# Editing a minibinder against a Natronococcus multi-ubiquitin domain-containing protein

Target, a multi-ubiquitin domain-containing protein from Natronococcus (possibly one domain of it): MPQSVIVNGEEILVGENTTITVLRKAAGISDETIAFYQTDNDVVRLLQDDDVITEQVPEGATIEFHPGQIGLRSEDHSNDTRR

Starting design, a helical minibinder of 75 residues: SVLFFIEIIKGMIKDLRTQKPRLYREVSAILDQAERRPSAALFQRVVDVLRRDPRPSRSARDAIVLASRLARQLQ

Backbone model:
Amino acid sequence: MPQSVIVNGEEILVGENTTITVLRKAAGISDETIAFYQTDNDVVRLLQDDDVITEQVPEGATIEFHPGQIGLRSEDHSNDTRR
Amino acid sequence: SVLFFIEIIKGMIKDLRTQKPRLYREVSAILDQAERRPSAALFQRVVDVLRRDPRPSRSARDAIVLASRLARQLQ
């Protein structure tokens, strides 16, 4: 059964073997960003490129991508991080 | 900004509060100093303290990774 996650406010369906790398490719997200989500208890979990989303992330969670360099902006599409 | 990454690391170490409270308090104190005056040395100290745990949780390993990157970027 496919699982959904939220990326940039949009629902994306992921399969049981879909990794963060695959999600980046599907959503046009730069590999120079860090991926993370917050649990229901406000614990932050970092997501590695080889993490399988259905194993690590609950249904419907928001996966966030932020530039990994200090001083870079994490903003709207005018500063798109997909490169 | 550095403050964003400090908040992320604080979120990661919340996992330590119940199981390793001394470690949690020590790292939190270093992060509080880093909020006021960030430096490579402070983030390296976060790494060094977290590495004292021979069997770190996933979240502690994540914190080590991110703090290491910040220490390198601030050199």

The site is built mostly from target strands and loops, and the binder meets it with helices 1 and 4. On helix 1, Phe4 lies against target Phe36 and His66, Ile8 also meets Phe36, and Phe5 spans target Ile34 and the Gly68–Ile70 loop. Farther along, binder Gly11 makes a backbone-to-backbone hydrogen bond with target Val44, and binder Met12 covers Val44 and Leu46.

On helix 4, Arg58 and Asp62 hydrogen-bond to the backbone of target Leu46, with Arg58 close to the like-charged target Arg45. Binder Gln73 bonds to the backbone of target Gly68 and Ile70, while binder Val2, Leu70 and Leu74 gather around that isoleucine.

All structures and outcomes here are computed, with each verdict resting on a predicted interface score rather than a measured affinity.

## Mutant 1: F4L and L74F

F4L with L74F is a poorer predicted binder than the start, which remains the running best. The edits remove the ring facing target Phe36 and His66 and add one where leucine met target Ile70. Lost aromatic contact or added bulk could be responsible, but the mutant cannot be placed reliably, so its contacts are unknown.

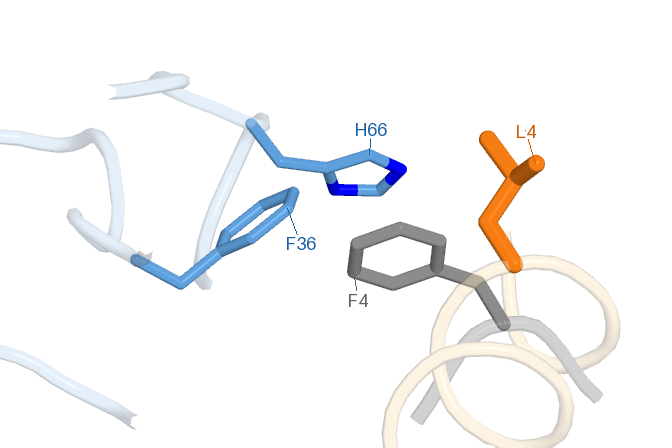
F4L beside target Phe36 and His66, with the old side chain gray, the new one orange and target residues blue. These views use one predicted model apiece and draw its polar contacts as dashes; the description keeps to bonds found in a majority of the models.

## Mutant 2: M12F and Q73F

Computed binding goes down sharply with M12F and Q73F, and neither is kept. Again there is no trustworthy model of the complex. Phenylalanine is stiffer than the methionine lying over target Val44 and Leu46, and its ring cannot reproduce glutamine's hydrogen bonds to the Gly68 and Ile70 backbone. Either change could be costly.

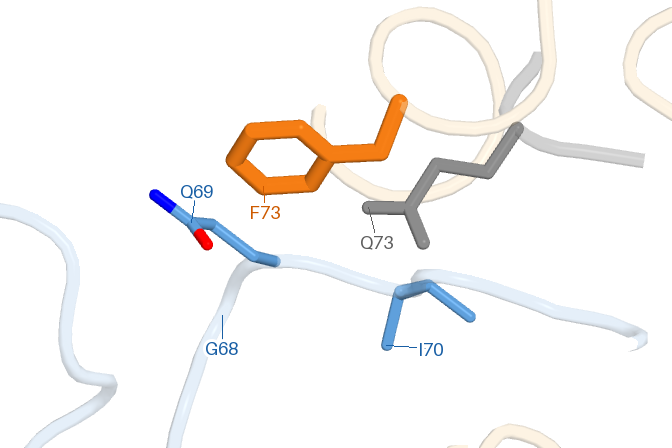
Q73F with target Gly68, Gln69 and Ile70.

## Mutant 3: E35A and R52Q

The modelled interface improves with E35A and R52Q, and this mutant becomes the running best. The positions lie on binder helices 2 and 3, and neither has a consistent target contact before or after. Removing two charged side chains might affect the binder's own fold, but the contacts do not explain the gain.

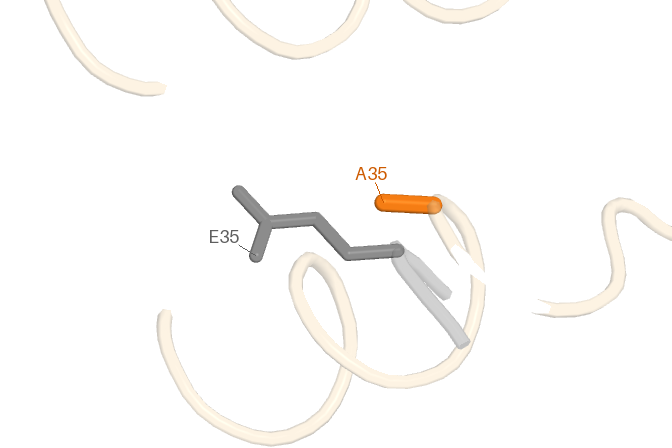
E35A, with no target residue near enough to draw.

## Mutant 4: A60D and A63V

Adding A60D and A63V gives a far better predicted binder. It becomes the running best, carrying E35A and R52Q forward too. Both new edits are on helix 4, where neither the alanines nor their replacements engage the target steadily.

Over on helix 1, binder Asp15 gains a salt bridge with target Arg45. The edits may subtly adjust how the helices sit and let that pair form, but this is an inference, and their contributions cannot be separated.

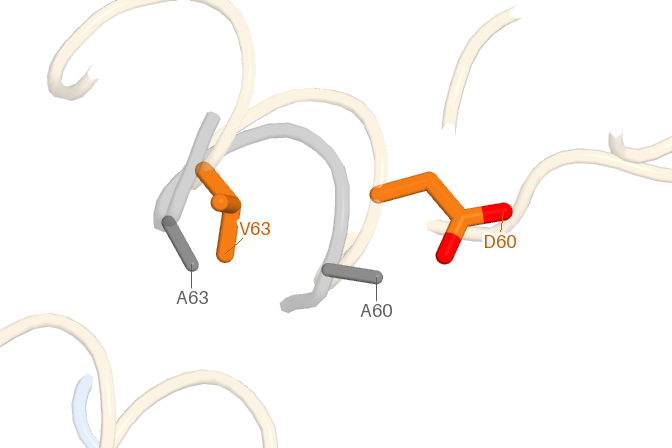
A60D and A63V, with no target residue within drawing range.

## Mutant 5: K14R and R58E

The K14R, R58E mutant scores below the running best and is dropped. Binder Arg14 retains lysine's contact with target Asp42 and adds a hydrogen bond to its backbone. Binder Glu58 replaces the like-charge pairing with target Arg45 by a salt bridge, and binder Asp62 bridges to Arg45 too. However, the old arginine's hydrogen bonds to target Gln56 and the Leu46 backbone disappear. Better charge matching is apparently not enough in this combination.

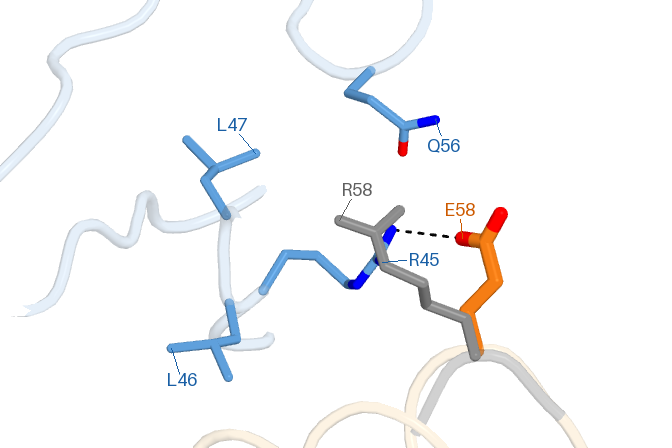
R58E with target Arg45, Leu46, Leu47 and Gln56.

## Mutant 6: S59W and D62W

S59W and D62W are predicted to weaken binding greatly, so both are discarded. Binder Ser59 only grazes target Arg45, whereas Trp59 leans on Arg45 and Leu46. Binder Trp62 meets Leu46 and Gln48 but lacks aspartate's bond to the Leu46 backbone. The binder also shifts, separating its Val2 from target Ile70 and its Phe5 from Gln69. Accommodating two large rings on helix 4 probably disturbs the fit at that loop.

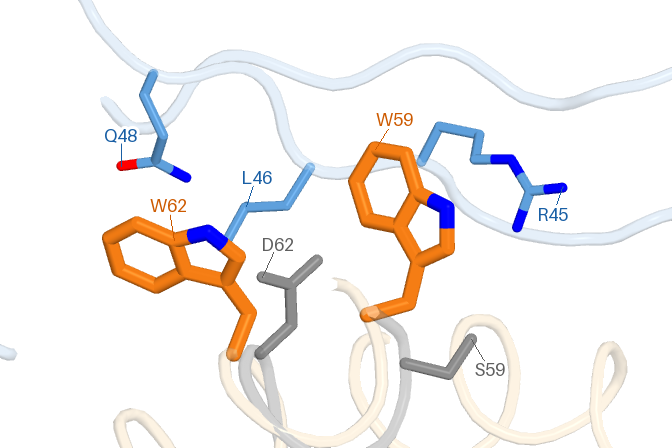
D62W and S59W with target Arg45, Leu46 and Gln48, the old binder superimposed on the new pose.

## Mutant 7: F5P and D62N

With F5P and D62N, the modelled interface deteriorates badly and the running best stands. Binder Pro5 keeps none of phenylalanine's contacts with target Ile34 and the Gly68–Ile70 loop. Having no backbone NH, proline may also distort the start of helix 1. Binder Asn62 stays against target Leu46 but hydrogen-bonds to Gln48 instead. The binder moves, and its Val2 again leaves target Ile70. The lost ring is a plausible cause, though position 62 may contribute.

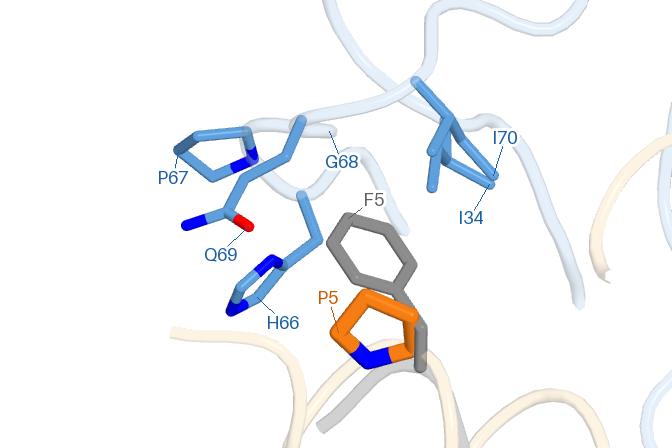
F5P with target Ile34 and His66 through Ile70.

## Mutant 8: F4M and R61I

F4M plus R61I is a poorer predicted binder and is not retained. Binder Met4 reaches target His66 but no longer Phe36, suggesting that a flexible hydrophobic chain is an incomplete substitute for the ring. Binder Ile61 gives up arginine's glancing contact with target Gln48. A new contact between binder Leu66 and target Ile34 does not appear to compensate.

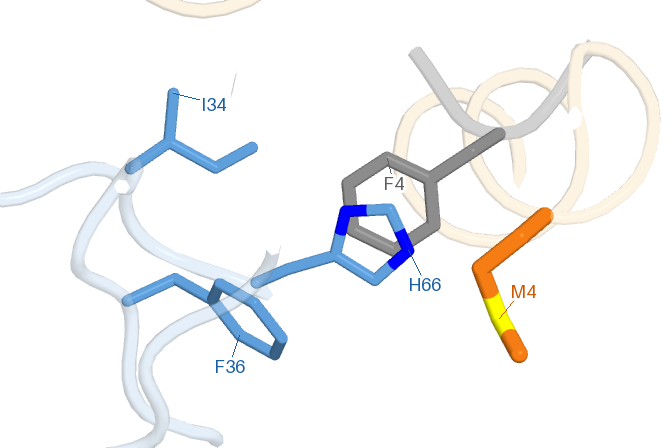
F4M with target Ile34, Phe36 and His66.

## Mutant 9: D15S and L70V

Computed binding goes down with D15S and L70V, leaving the running best unchanged. Neutral Ser15 on the binder loses the salt bridge to target Arg45 and only brushes Val43. Binder Val70, though shorter than leucine, still meets target Ile70. Other contacts rearrange, with binder Phe5 losing target Gln69 and binder Arg58 pairing with target Asp51. The missing Arg45 bridge is a reasonable explanation, but the smaller valine could matter too.

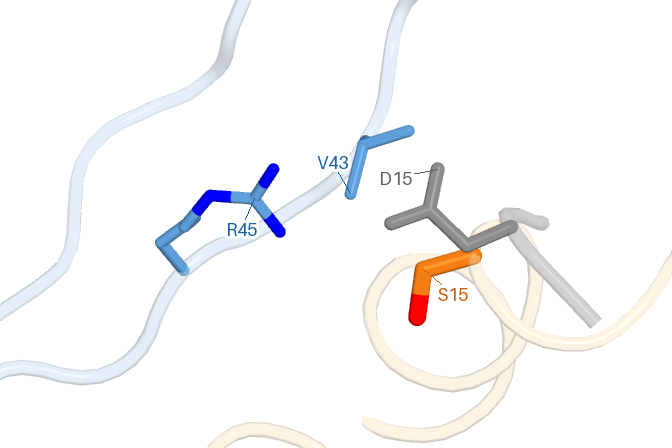
D15S with target Val43 and Arg45.

## Mutant 10: M12W and R58D

M12W with R58D scores far below the running best and is set aside. No dependable binding geometry emerges, so only the old contacts offer clues. Tryptophan may be too large for methionine's place over target Val44 and Leu46, consistent with the earlier M12F mutant. Aspartate also cannot donate the hydrogen bonds that binder Arg58 makes to target Leu46 and Gln56.

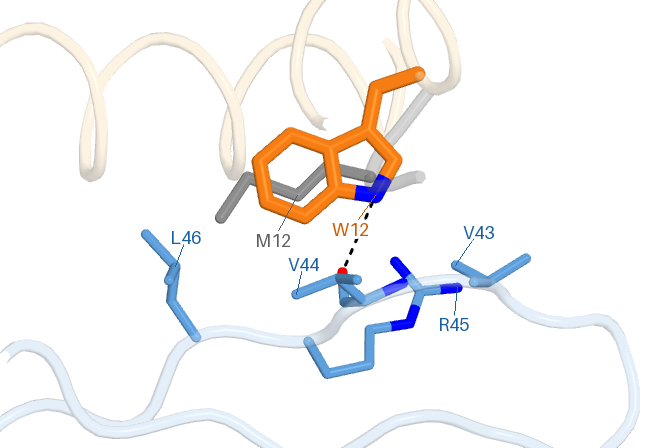
M12W with target Val43, Val44, Arg45 and Leu46.

## Mutant 11: V2M and R61E

V2M and R61E leave computed binding about the same and are not adopted. Binder Met2 touches target Ile70 as valine does, while binder Glu61 loses the marginal contact with target Gln48. Position 2 seems to accept a longer hydrophobic chain, and the tolerated charge reversal suggests that Arg61 contributes little.

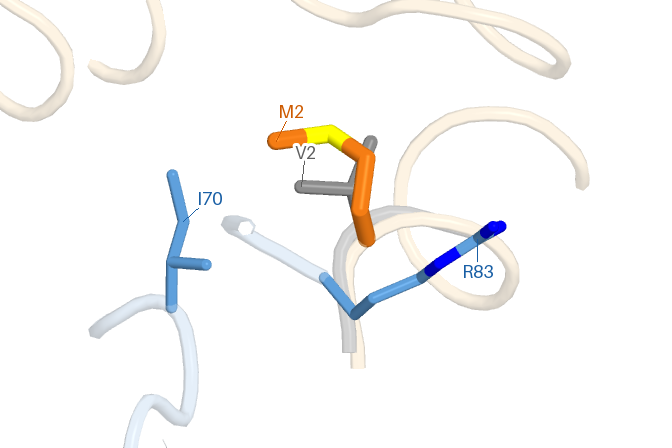
V2M with target Ile70 and Arg83.

## Mutant 12: G11K and D15E

The G11K, D15E mutant scores roughly level with the running best, which stays. Binder Lys11 preserves the backbone bond to target Val44 and adds a hydrogen bond to Gln38 and a salt bridge to Asp42. Binder Glu15 holds target Val43 and Arg45 as aspartate does. Elsewhere, binder Lys14 also bridges to target Asp42, but binder Arg58 loses target Gln56. Gains and losses may cancel, or the new polar pairs may barely repay the cost of shedding water.

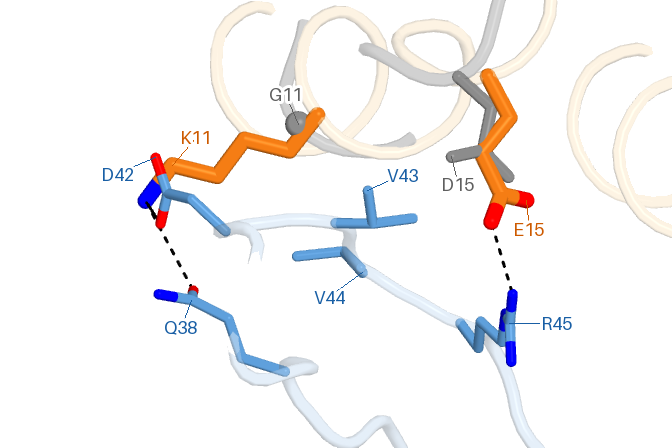
G11K and D15E with target Gln38 and Asp42 through Arg45.

## Mutant 13: S59G and L70Q

S59G with L70Q makes a much poorer predicted binder, and neither edit carries forward. Binder Gln70 leaves target Ile70 and merely skims Gln69, while binder Gly59 loses serine's faint contact with target Arg45. The binder shifts, taking its Val2 off Ile70 as well. A polar amide probably suits this hydrophobic cluster poorly, and glycine could also loosen helix 4.

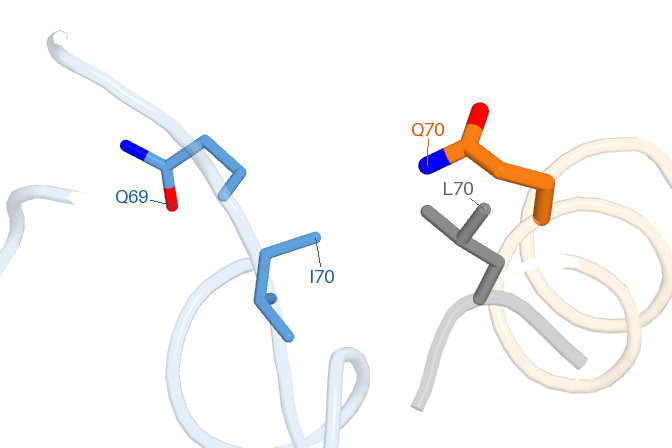
Binder L70Q with target Gln69 and Ile70.

## Mutant 14: R61T and Q73V

The modelled interface deteriorates severely with R61T and Q73V, so the pair is dropped. Binder Val73 still meets target Ile70, but loses Gln69 and the hydrogen bonds to the loop backbone. Binder Val2 and Leu74 also lose Ile70, and binder Phe5 loses Gln69. Since binder Thr61 sacrifices only a light touch on target Gln48, the likelier reading is that Gln73 secures the loop for its hydrophobic neighbours.

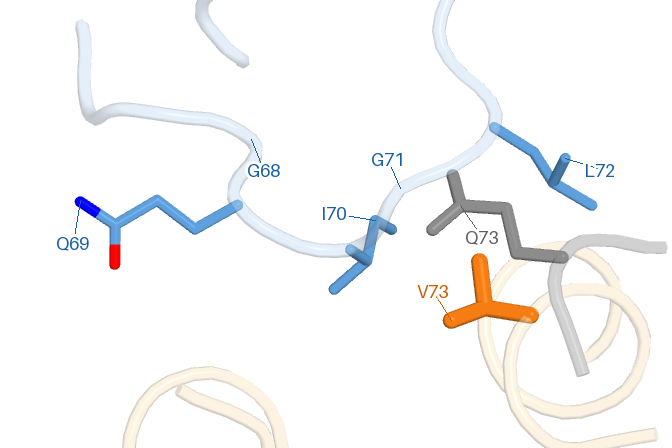
Q73V with target Gly68 through Leu72.

## Mutant 15: F4L and D15E

Together, F4L and D15E are predicted to weaken binding greatly, and the running best holds. Binder Leu4 keeps target His66 but loses Phe36, while binder Glu15 maintains Val43 and the Arg45 bridge. Binder Asp62 also switches its hydrogen bond from target Leu46 to Gln48. Because D15E is tolerated alongside G11K, suspicion falls on F4L, although it is not tested alone.

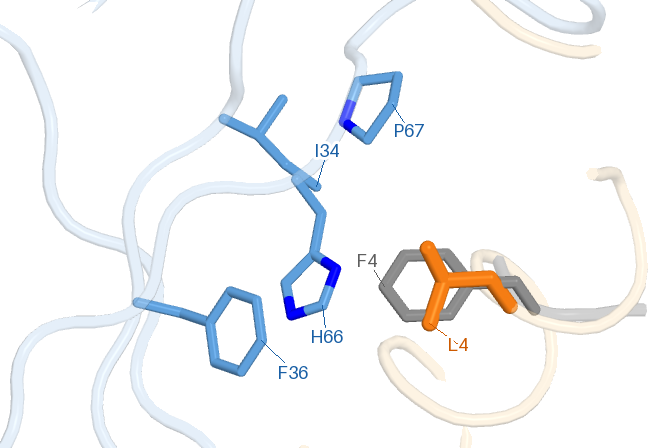
F4L with target Ile34, Phe36, His66 and Pro67.

## Mutant 16: I8L and R58D

Computed binding hardly changes with I8L and R58D, and they are not taken up. Binder Leu8 retains target Phe36 and adds Val44. Binder Asp58 loses the bonds to target Leu46 and Gln56 but forms a salt bridge with Arg45, as does binder Asp62. Binder Asp15 loses its own bridge, so Arg45 effectively changes partners. Arg58 is replaceable in this setting, which points toward M12W as the main problem in mutant 10, unless Leu8 is masking a cost.

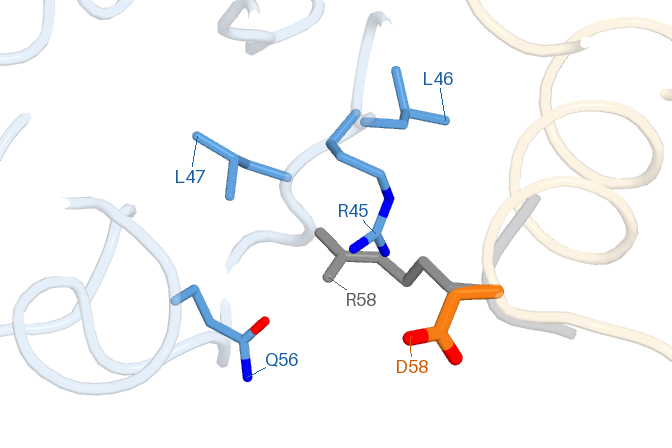
R58D with target Arg45, Leu46, Leu47 and Gln56.

## Mutant 17: F4Y and R61K

F4Y with R61K scores far below the running best and is discarded. Binder Tyr4 meets target His66 but loses Phe36, just as leucine and methionine do. Binder Lys61 loses only the slight contact with target Gln48. Aromaticity alone seems insufficient at position 4, perhaps because the hydroxyl needs room or a polar partner and displaces the ring.

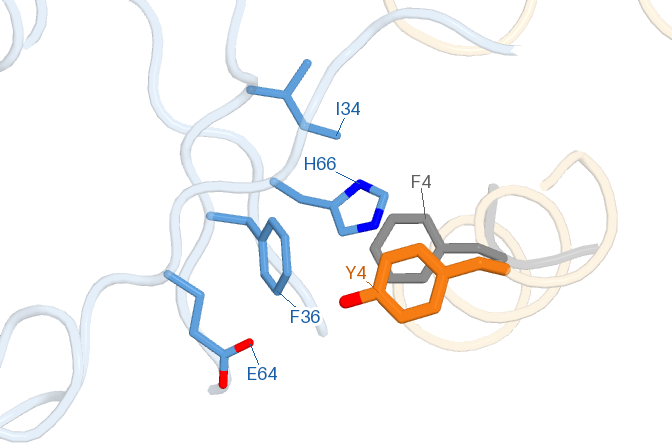
F4Y with target Ile34, Phe36, Glu64 and His66.

## Mutant 18: G11N and L70E

Computed binding goes down steeply with G11N and L70E, and neither is kept. Binder Asn11 preserves the backbone bond to target Val44 and now rests against that residue. Binder Glu70 still reaches target Ile70, but puts a charge beside a hydrophobic side chain. Binder Gln73 loses its hold on Ile70, and binder Phe4 loses target Phe36. Given that position 11 accommodates lysine in mutant 12, the glutamate is the likelier cause.

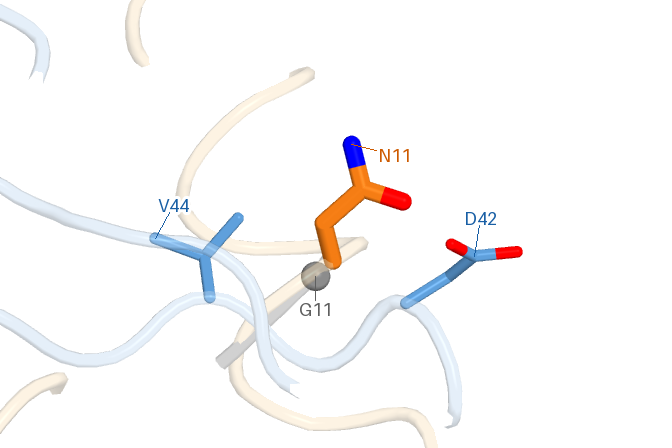
G11N with target Asp42 and Val44.

## The final design

The overall best is mutant 4, carrying E35A, R52Q, A60D and A63V. It is a far better predicted binder than the start, and its interface is modelled with confidence.

Final sequence: SVLFFIEIIKGMIKDLRTQKPRLYREVSAILDQAARRPSAALFQRVVDVLRQDPRPSRSDRDVIVLASRLARQLQ

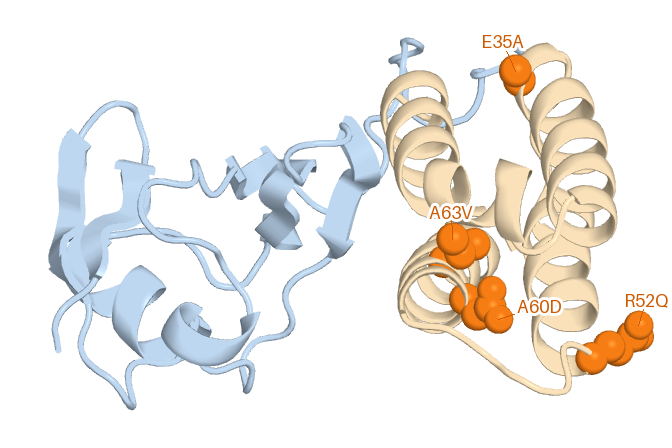
The whole final complex, with the target pale blue, the binder pale orange and side chains that differ from the start as orange spheres.

## What this target wants from a binder

Because the edits come in pairs, preferences at single positions are inferences. On binder helix 1, the predictions favor Phe4 against target Phe36 and His66, Phe5 across Ile34 and the adjoining loop, and a flexible Met12 over Val44 and Leu46. Binder position 8 accepts isoleucine or leucine. Position 11 supplies a backbone bond to target Val44 and need not be glycine, while an acid at 15 suits target Arg45.

Around target Ile70, they favor aliphatic side chains at binder positions 2, 70 and 74, with Gln73 bonding to the loop backbone. Binder Asp62 is best retained for its bond to target Leu46. Position 58 can use arginine's hydrogen bonds or, alongside Leu8, an aspartate salt bridge, and position 61 seems permissive.

The predictions discourage replacing binder Phe4, even with tyrosine, and placing bulky aromatics at 12, 59 or 62. They also disfavor proline at 5, polar residues at 70 and hydrophobic ones at 73. Both predicted gains come from residues with no steady target contact, so the results favor preserving this binding face while exploring the helices that support it.